# Designing an antibody against a bacterial sorting domain protein

The target is a bacterial secretion system C-terminal sorting domain-containing protein.

Target sequence: MGQERIVIAAGADALTSGNKLLPQEFSMSEAYPNPFNSTTTLSVTLPHAAELNIRVFNIAGQQIAELADGTFGSGNHKITFDAAGLGSGLYFVRATVSEQPSQVQKVMLVR

Starting antibody Fv, with heavy (H:) and light (L:) chains each numbered sequentially: VH: EVQLLESGGDLIQPGGSLRLSCAASGVNLSKNELSWVRQAPGKGLEWVSIIFVTVFDMYADSVKGRFTISRDNSKNTLYLQMHSLRAEDTAVYYCARLGPGAPMGVWGKGTTVTVSS VL: DIVMTQSPSFLSASVGDRVTITCRASQGINNYLAWYQQKPGKAPKLLIQAAKKLQSGVPSRFSGSGSGTEFTLTISSLQPEDFATYYCQQDQSLVGTFGQGTKVEIK

Modelled complex:
């Protein structure tokens, strides 16, 4: 696991942060619908503000979309992949948050 | 501390087979993308193969059909099975932890494969 | 494939010199560019990721700049331990390709 520090953020409740001082991973929902024919949506939940990058790759490893890149606040973020102009097939959605391990899922485009 | 240690490099004849190992510590291979990168004597770095958390792997064209990347999560070990070895496969082979936007920050020490008669 | 071309392939420099190494991508790679240092007989060491982000423990004399197709690694005042080969790598593709390397030698 790539979590190597206890996060203490400005404005965090120190009394409740005892349990929240443990490393926390970001989470990514499964994209829905999947398979899909035009768009699919996933959620990313950040326990604190972080650099979020979400990219989509084809089976050749080529980047075909960038769905997120920048600083995102804590909370739940809906991310939509619009596959307009892409051929049917398997694609990989890869999310990275700061120094944490990446999370990857497969999505199937059926036209 | 994350450490990667390669082994299995050897001197072998063209057409032979060899399996390289990369033992990992301080990192869980089942949750990480790992790659093999090689460097021929006096040459630059060349990506060879990558394995993803989900069972999906990719290969450089120069090794496709001859090399197979795999892992054993119970032993926390990455493998590169090489067949039909050629002189141009002669290189130091490195194991590295990889991610887009988080490039190869952890490398092993390398293991040397020499293919010659 | 995204081809990465480094310039120069080789340079001679003295301690204290300002050194600049350029890396050019055959297509746009946004800021998905890393720099590595490799000393003889050793594995590469990551210096910079995301074009400009210096890794922990890397001296501040190293800096990166650029975006899109042209990127630069700068060493503001070369030290004896900096004589090495430097590689750029694009990681916009999962098949991250490397530049051919730039060898920095003692003049």
């Amino acid at each position: 696991m790539g979590q190597e520090r206890i996060v203490i953020a400005a404005g965090a409740d120190a009394l409740t942060s005892g349990n929240k001082l443990l490393p926390q991973e970001f989470s990514m929902s499964e994209a829905y619908p999947n398979p899909f024919n035009s768009t699919t949506t996933l959620s990313v939940t950040l326990p604190h503000a972080a650099e979020l990058n979400i990219r989509v790759f084809n089976i050749a490893g080529q980047q075909i979309a960038e769905l997120a890149d920048g600083t995102f606040g804590s909370g739940n973020h809906k991310i939509t992949f619009d596959a307009a102009g892409l051929g049917s097939g398997l694609y990989f959605v890869r999310a990275t948050v700061s120094e944490q391990p990446s999370q990857v899922q497969k999505v199937m485009l059926v036209r | 501390e994350v450490q990667l240690l390669e082994s299995g490099g050897d001197l072998i004849q063209p057409g032979g087979s060899l399996r390289l190992s990369c033992a990992a510590s301080g990192v869980n291979l089942s949750k990480n993308e790992l790659s093999w990168v090689r460097q021929a004597p006096g040459k630059g770095l060349e990506w060879v193969s990558i394995i993803f958390v989900t069972v999906f792997d990719m290969y450089a064209d120069s090794v496709k059909g001859r090399f197979t990347i795999s892992r054993d999560n119970s032993k926390n070990t990455l493998y590169l099975q090489m067949h039909s070895l050629r002189a141009e496969d002669t290189a130091v082979y490195y194991c590295a932890r990889l991610g887009p936007g988080a490039p190869m920050g952890v490398w092993g020490k390398g293991t040397t494969v020499t293919v010659s008669s | 494939d995204i081809v990465m071309t480094q310039s120069p392939s080789f340079l001679s420099a003295s301690v204290g010199d300002r050194v600049t190494i350029t890396c050019r991508a055959s297509q746009g790679i946004n800021n998905y560019l890393a720099w590595y240092q490799q000393k003889p007989g050793k594995a590469p060491k990551l210096l910079i990721q995301a074009a400009k982000k210096l890794q922990s423990g890397v001296p501040s004399r190293f800096s990166g700049s650029g975006s899109g197709t042209e990127f630069t690694l700068t060493i503001s005042s070369l030290q004896p331990e900096d004589f090495a080969t430097y590689y750029c790598q694009q990681d916009q593709s999962l098949v991250g390709t490397f530049g051919q390397g730039t060898k920095v030698e003692i003049k």

All structures and binding effects here are computed predictions that experiments would have to confirm.

1. Does the H:p.Pro100Asp/H:p.Gly101Asn/L:p.Tyr32Phe/L:p.Leu94Ile variant show enhanced affinity over the starting design? No, predicted affinity is greatly diminished. Originally, H:Pro100 rests on target Arg94, L:Tyr32 hydrogen-bonds to target Asn53, and L:Leu94 lies against target Phe57 and Gly61. Phenylalanine lacks tyrosine's hydrogen-bonding hydroxyl, but the variant cannot be placed reliably on the target, so the cause stays open.

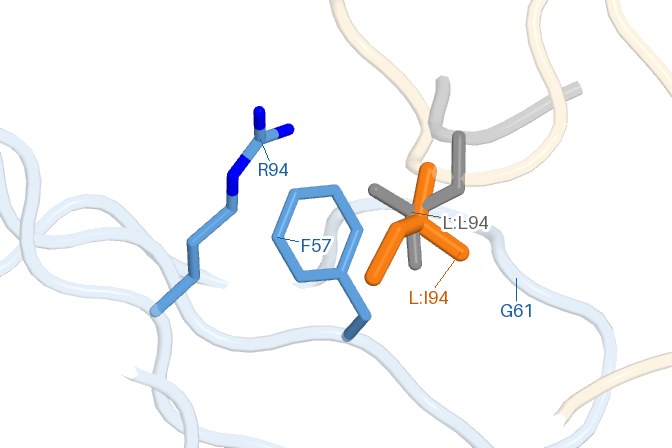
L:p.Leu94Ile with target Phe57, Gly61 and Arg94, showing the old side chain in gray, the new in orange and target residues in blue. Each close-up shows one of several predicted models, with close polar atoms joined by dashes; the text goes by what most predictions agree on, which may be fewer bonds.

2. Where does H:p.Asn28Thr/H:p.Pro100Met/H:p.Gly101Tyr/L:p.Asn30Tyr land relative to the starting design? Above it in predicted binding, making this the best design so far. Where proline leaned on target Arg94, H:Met100 spreads across target Glu51, Leu52, Asn53 and Thr96, with backbone hydrogen bonds to Arg94 and Thr96. H:Gly101 only grazed target Arg55, whereas H:Tyr101 bonds to it through the backbone, covers target Asn53 and hydrogen-bonds to Asp69. This fuller fit plausibly outweighs losing L:Asn30's bond to target Glu66. H:Thr28 makes no lasting contact.

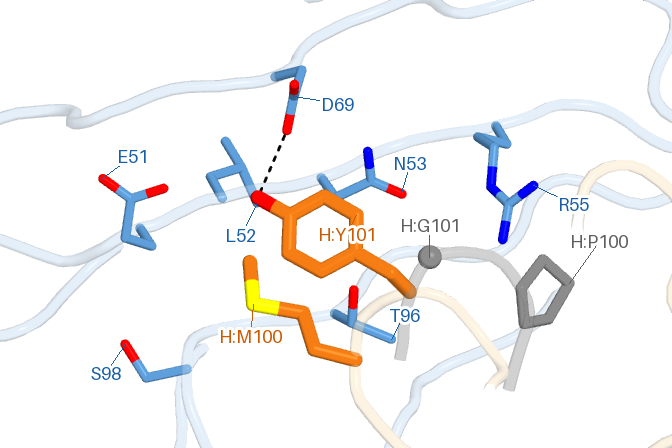
H:p.Pro100Met/H:p.Gly101Tyr near target Glu51, Asn53, Arg55, Asp69 and Thr96, with the old binder overlaid on the new pose.

3. Would H:p.Tyr101Trp/L:p.Lys53Leu be a step backward for this binder? Yes, predicted binding worsens sharply. H:Trp101 retains most of tyrosine's contacts but no longer packs against target Asp69, while L:Leu53 gives up lysine's salt bridge to target Glu51. The lost charge, the bulkier ring or both could be responsible.

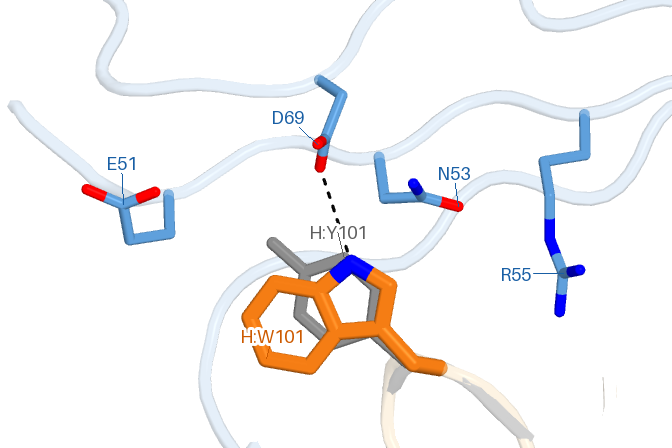
H:p.Tyr101Trp with target Glu51, Asn53, Arg55 and Asp69.

4. Weaker or stronger: the binder with H:p.Tyr101Asp/L:p.Tyr30Phe? Much weaker, the prediction says. H:Asp101 loses tyrosine's hold on target Asn53, Arg55 and Asp69 and merely brushes Arg94. L:Tyr30 had little contact to lose, so suspicion falls on the aspartate, a short, negative side chain where the ring met the target's acidic Asp69.

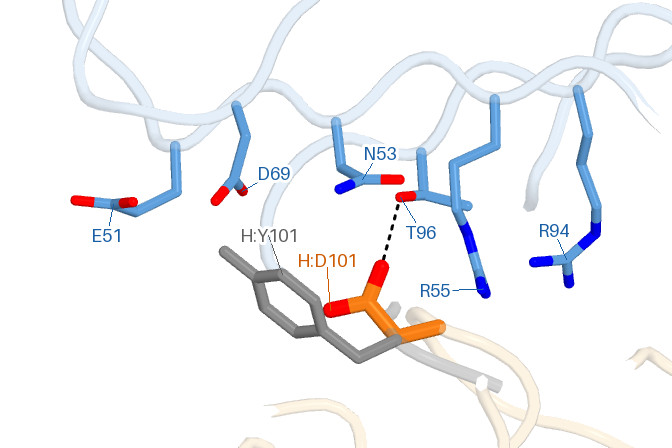
H:p.Tyr101Asp with target Asn53, Arg55, Asp69 and Arg94.

5. With H:p.Val53Pro/H:p.Leu98Ile/L:p.Tyr32Gly/L:p.Leu94Ala, is binding tightened or loosened? Loosened considerably, by the look of the model. Glycine removes the L:Tyr32 side chain that hydrogen-bonds to target Asn53 and Glu66, alanine shortens the leucine lying on target Phe57, and proline replaces the valine against target Val104. No trustworthy pose emerges to show which change matters.

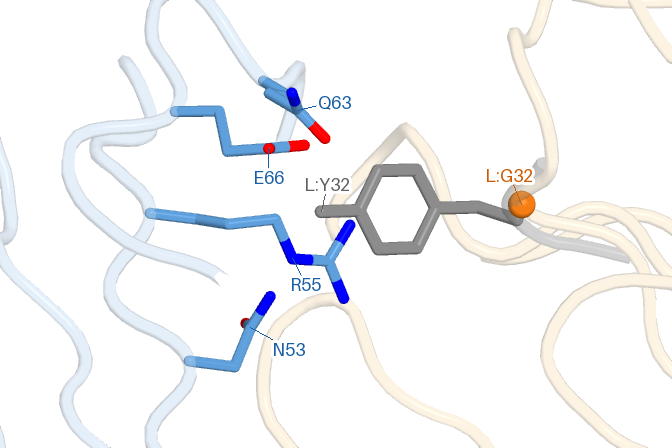
L:p.Tyr32Gly overlaid on the earlier design's pose, with target Asn53, Arg55, Gln63 and Glu66.

6. Is H:p.Lys31Arg/H:p.Met58Leu/L:p.Asn31Lys likely to hurt the interaction? No, it is predicted to help, and this becomes the best design so far. H:Arg31 exchanges a backbone hydrogen bond to target Ser102 for a salt bridge with Glu25 and packing against Pro101. L:Lys31 pairs with target Asp69, where asparagine had no stable partner. H:Leu58 keeps methionine's contact with target Ala60 but not Gly61. Matching the target's acidic residues with positive charges is the likely benefit, though no replacement is tested alone.

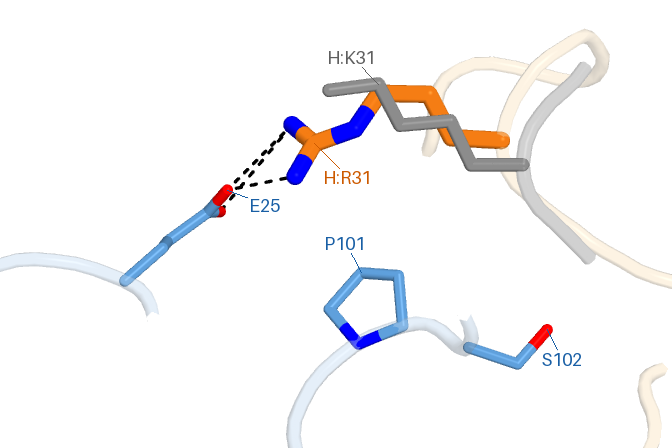
H:p.Lys31Arg with target Glu25, Pro101 and Ser102.

7. Does H:p.Phe56Leu/L:p.Tyr32Thr/L:p.Lys53Ser enhance affinity over the best design so far? No, computed affinity falls a long way. H:Leu56 still meets target Ile59 and Phe92, and L:Ser53 loses what is only a faint contact with target Glu51 in this model. The clearest loss is at L:Thr32, which seems too short to reproduce tyrosine's hydrogen bonds to target Asn53 and Glu66 or its packing against Arg55.

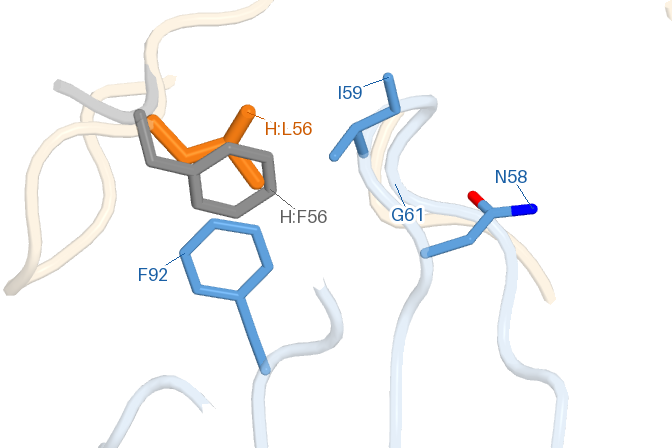
H:p.Phe56Leu with target Asn58, Ile59, Gly61 and Phe92.

8. Where does H:p.Phe56His/H:p.Tyr101Ser/L:p.Lys31Phe/L:p.Ser93Phe land relative to the best design so far? Far below it in predicted binding. The replacements remove the ring on target Asn53, the charge paired with target Asp69 and the serine bonded to target Gly61. They also put polar histidine where phenylalanine met the target's hydrophobic Ile59 and Phe92. Any could be costly, but the pose is too uncertain to tell.

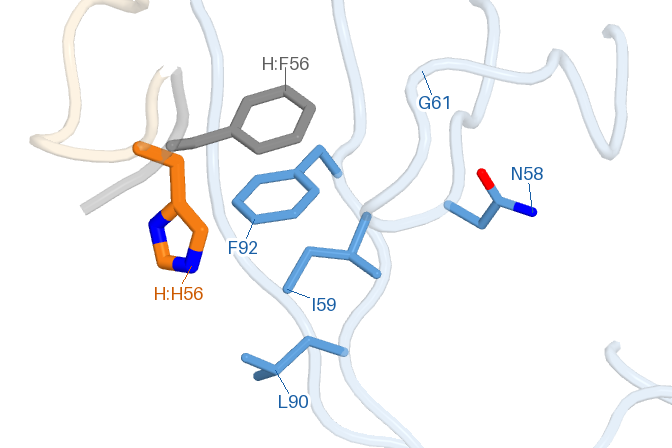
H:p.Phe56His overlaid on the earlier design's pose, with target Ile59, Leu90 and Phe92.

9. Would H:p.Leu34Trp/L:p.Asp91Thr be a step backward? No, it is a predicted step forward and becomes the best design so far. The contacts do not explain why: neither H:Leu34 nor H:Trp34 steadily touches the target, and L:Thr91 keeps aspartate's backbone hydrogen bond to target Arg55. An effect within the antibody itself is possible.

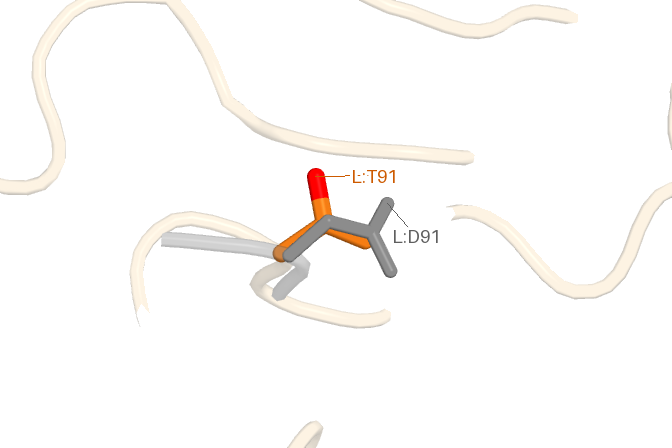
L:p.Asp91Thr, with no target residue near enough to be drawn.

10. Weaker or stronger: the binder with H:p.Phe56Trp/H:p.Leu58Arg/H:p.Leu98Ile/H:p.Tyr101Ser? Far weaker, as modelled. H:Trp56 stays against target Ile59 and Phe92, H:Arg58 trades contact with target Ala60 for a bond to the Ile59 backbone, and H:Ile98 remains marginal. H:Ser101 keeps the backbone bond to target Arg55 but no longer covers Asn53, making the missing ring a plausible contributor.

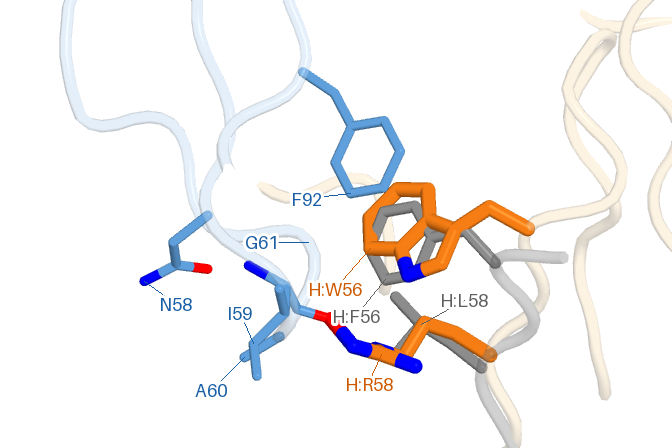
H:p.Phe56Trp/H:p.Leu58Arg with target Ile59, Ala60, Gly61 and Phe92.

11. With H:p.Phe56Trp/H:p.Arg97Lys/L:p.Ser93Glu/L:p.Val95Asp, is binding tightened or loosened? Seemingly neither in the prediction, so the variant is not kept. H:Trp56 lies against target Phe57 and Phe92 and hydrogen-bonds to the Ile59 backbone, but H:Phe52 loses its packing. L:Glu93 swaps a bond to target Gly61 for contact with Gln62, and the other replacements drop only glancing contacts. Gains and losses may cancel.

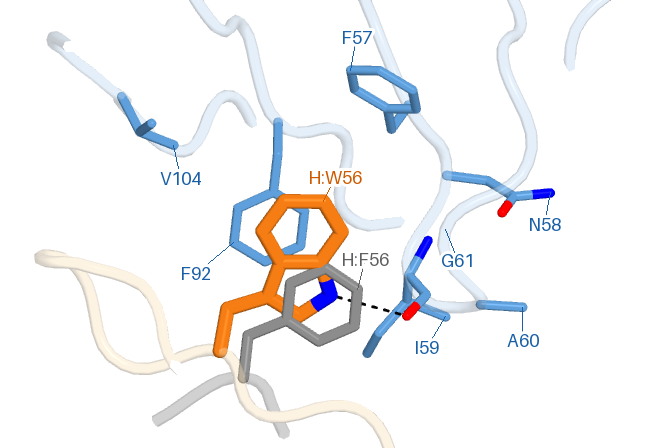
H:p.Phe56Trp with target Phe57, Ile59 and Phe92.

12. Is H:p.Glu33Asp/L:p.Gln92Tyr likely to hurt the interaction? No, it is expected to stay about the same, and the best design so far stands. The shorter H:Asp33 loses packing against target Arg94 but preserves that salt bridge and the hydrogen bond to Ser102. L:Tyr92, like glutamine, bonds through its backbone to target Arg55 and rests on Gln63.

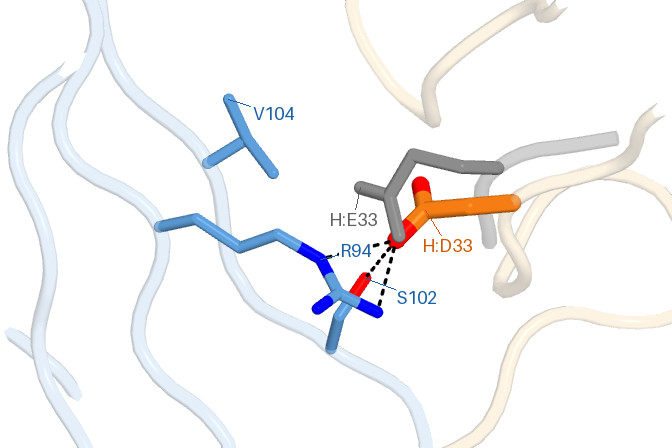
H:p.Glu33Asp with target Arg94, Ser102 and Val104.

13. Does the H:p.Thr54Val/L:p.Gln92Lys variant show enhanced affinity over the best design so far? No, predicted affinity is comparable, and it is set aside. Unlike threonine, H:Val54 settles against target Phe92, Val104 and Lys106, but H:Phe52 loses its packing against target Arg94, perhaps offsetting the gain. L:Lys92 repeats glutamine's contacts.

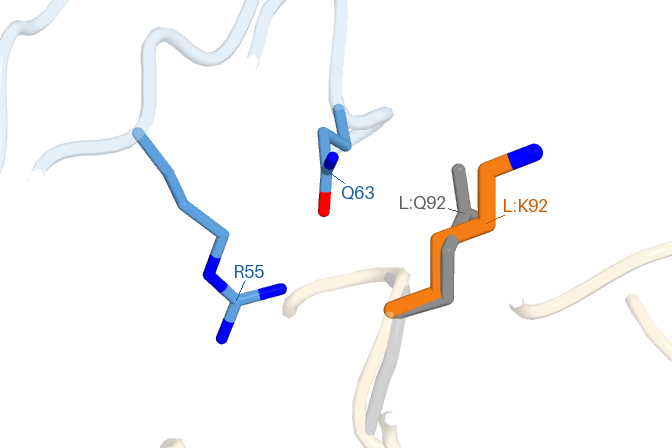
L:p.Gln92Lys with target Arg55 and Gln63.

14. Where does H:p.Arg31Lys/H:p.Tyr101Val/L:p.Lys53Arg/L:p.Ser93Asn land relative to the best design so far? Below it in computed binding. H:Val101 and L:Arg53 preserve their predecessors' contacts, while L:Asn93 bonds to the backbone of target Gln63 instead of Gly61. H:Lys31 loses the salt bridge to target Glu25, hinting that arginine's reach matters as well as its charge, although the other replacements may contribute.

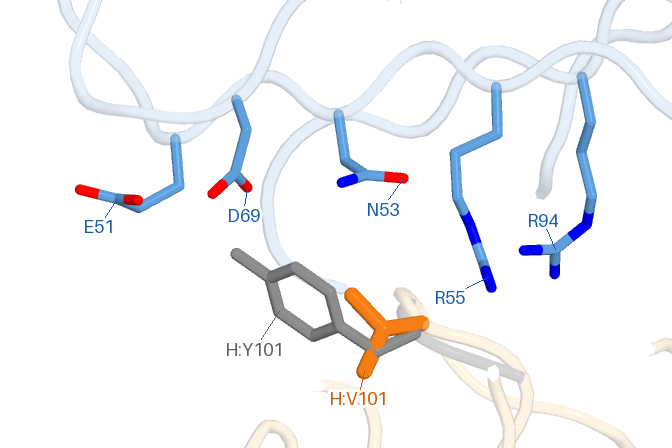
H:p.Tyr101Val with target Asn53, Arg55 and Asp69.

15. Would H:p.Asn32Tyr/H:p.Phe52Arg be a step backward? No, the prediction is more like standing still, and neither replacement is kept. H:Tyr32 sits against target Pro101 as asparagine did. H:Arg52 only skims target Phe92, Arg94 and Val104, where phenylalanine packed. The contacts do not explain why that loss is tolerated.

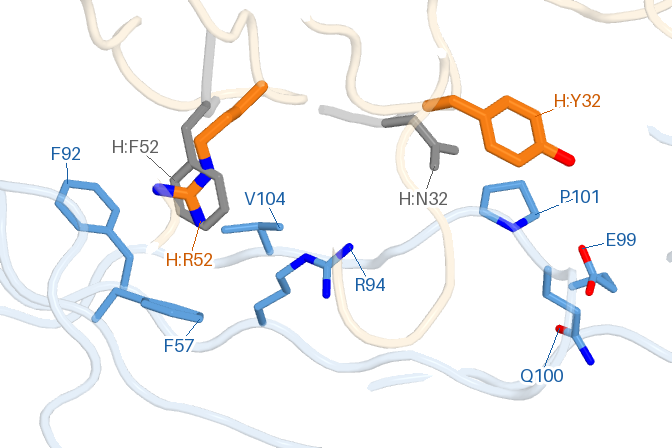
H:p.Asn32Tyr/H:p.Phe52Arg with target Phe92, Arg94, Pro101 and Val104.

The best design overall is variant 9, which carries the replacements of variants 2, 6 and 9 and is predicted to bind far better than the start, with a confidently modelled interface.

Final sequence: VH: EVQLLESGGDLIQPGGSLRLSCAASGVTLSRNEWSWVRQAPGKGLEWVSIIFVTVFDLYADSVKGRFTISRDNSKNTLYLQMHSLRAEDTAVYYCARLGMYAPMGVWGKGTTVTVSS VL: DIVMTQSPSFLSASVGDRVTITCRASQGIYKYLAWYQQKPGKAPKLLIQAAKKLQSGVPSRFSGSGSGTEFTLTISSLQPEDFATYYCQQTQSLVGTFGQGTKVEIK

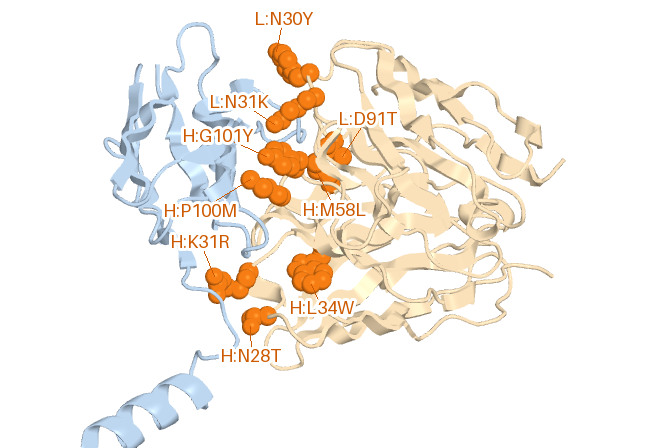
The final complex, with the target pale blue, the binder pale orange and side chains that differ from the start as orange spheres.

What does this target want from a binder? The predictions favor large side chains across its strands: H:Met100 over target Glu51, Leu52 and Thr96, H:Tyr101 on target Asn53, and L:Tyr32 on target Arg55, hydrogen-bonded to Asn53 and Glu66. They also favor complementary charges, with H:Arg31, L:Lys31 and L:Lys53 facing target Glu25, Asp69 and Glu51 respectively, and an acid at H:33 facing target Arg94. Hydrophobic H:Phe56 covers target Ile59 and Phe92, while L:Leu94 covers target Phe57.

There appears to be room for variety at L:92, which hydrogen-bonds through its backbone, and at H:52. The predictions discourage replacing H:Tyr101 or L:Tyr32, or giving up those salt bridges. Every variant that does so fares worse, though always with other replacements that may share the blame.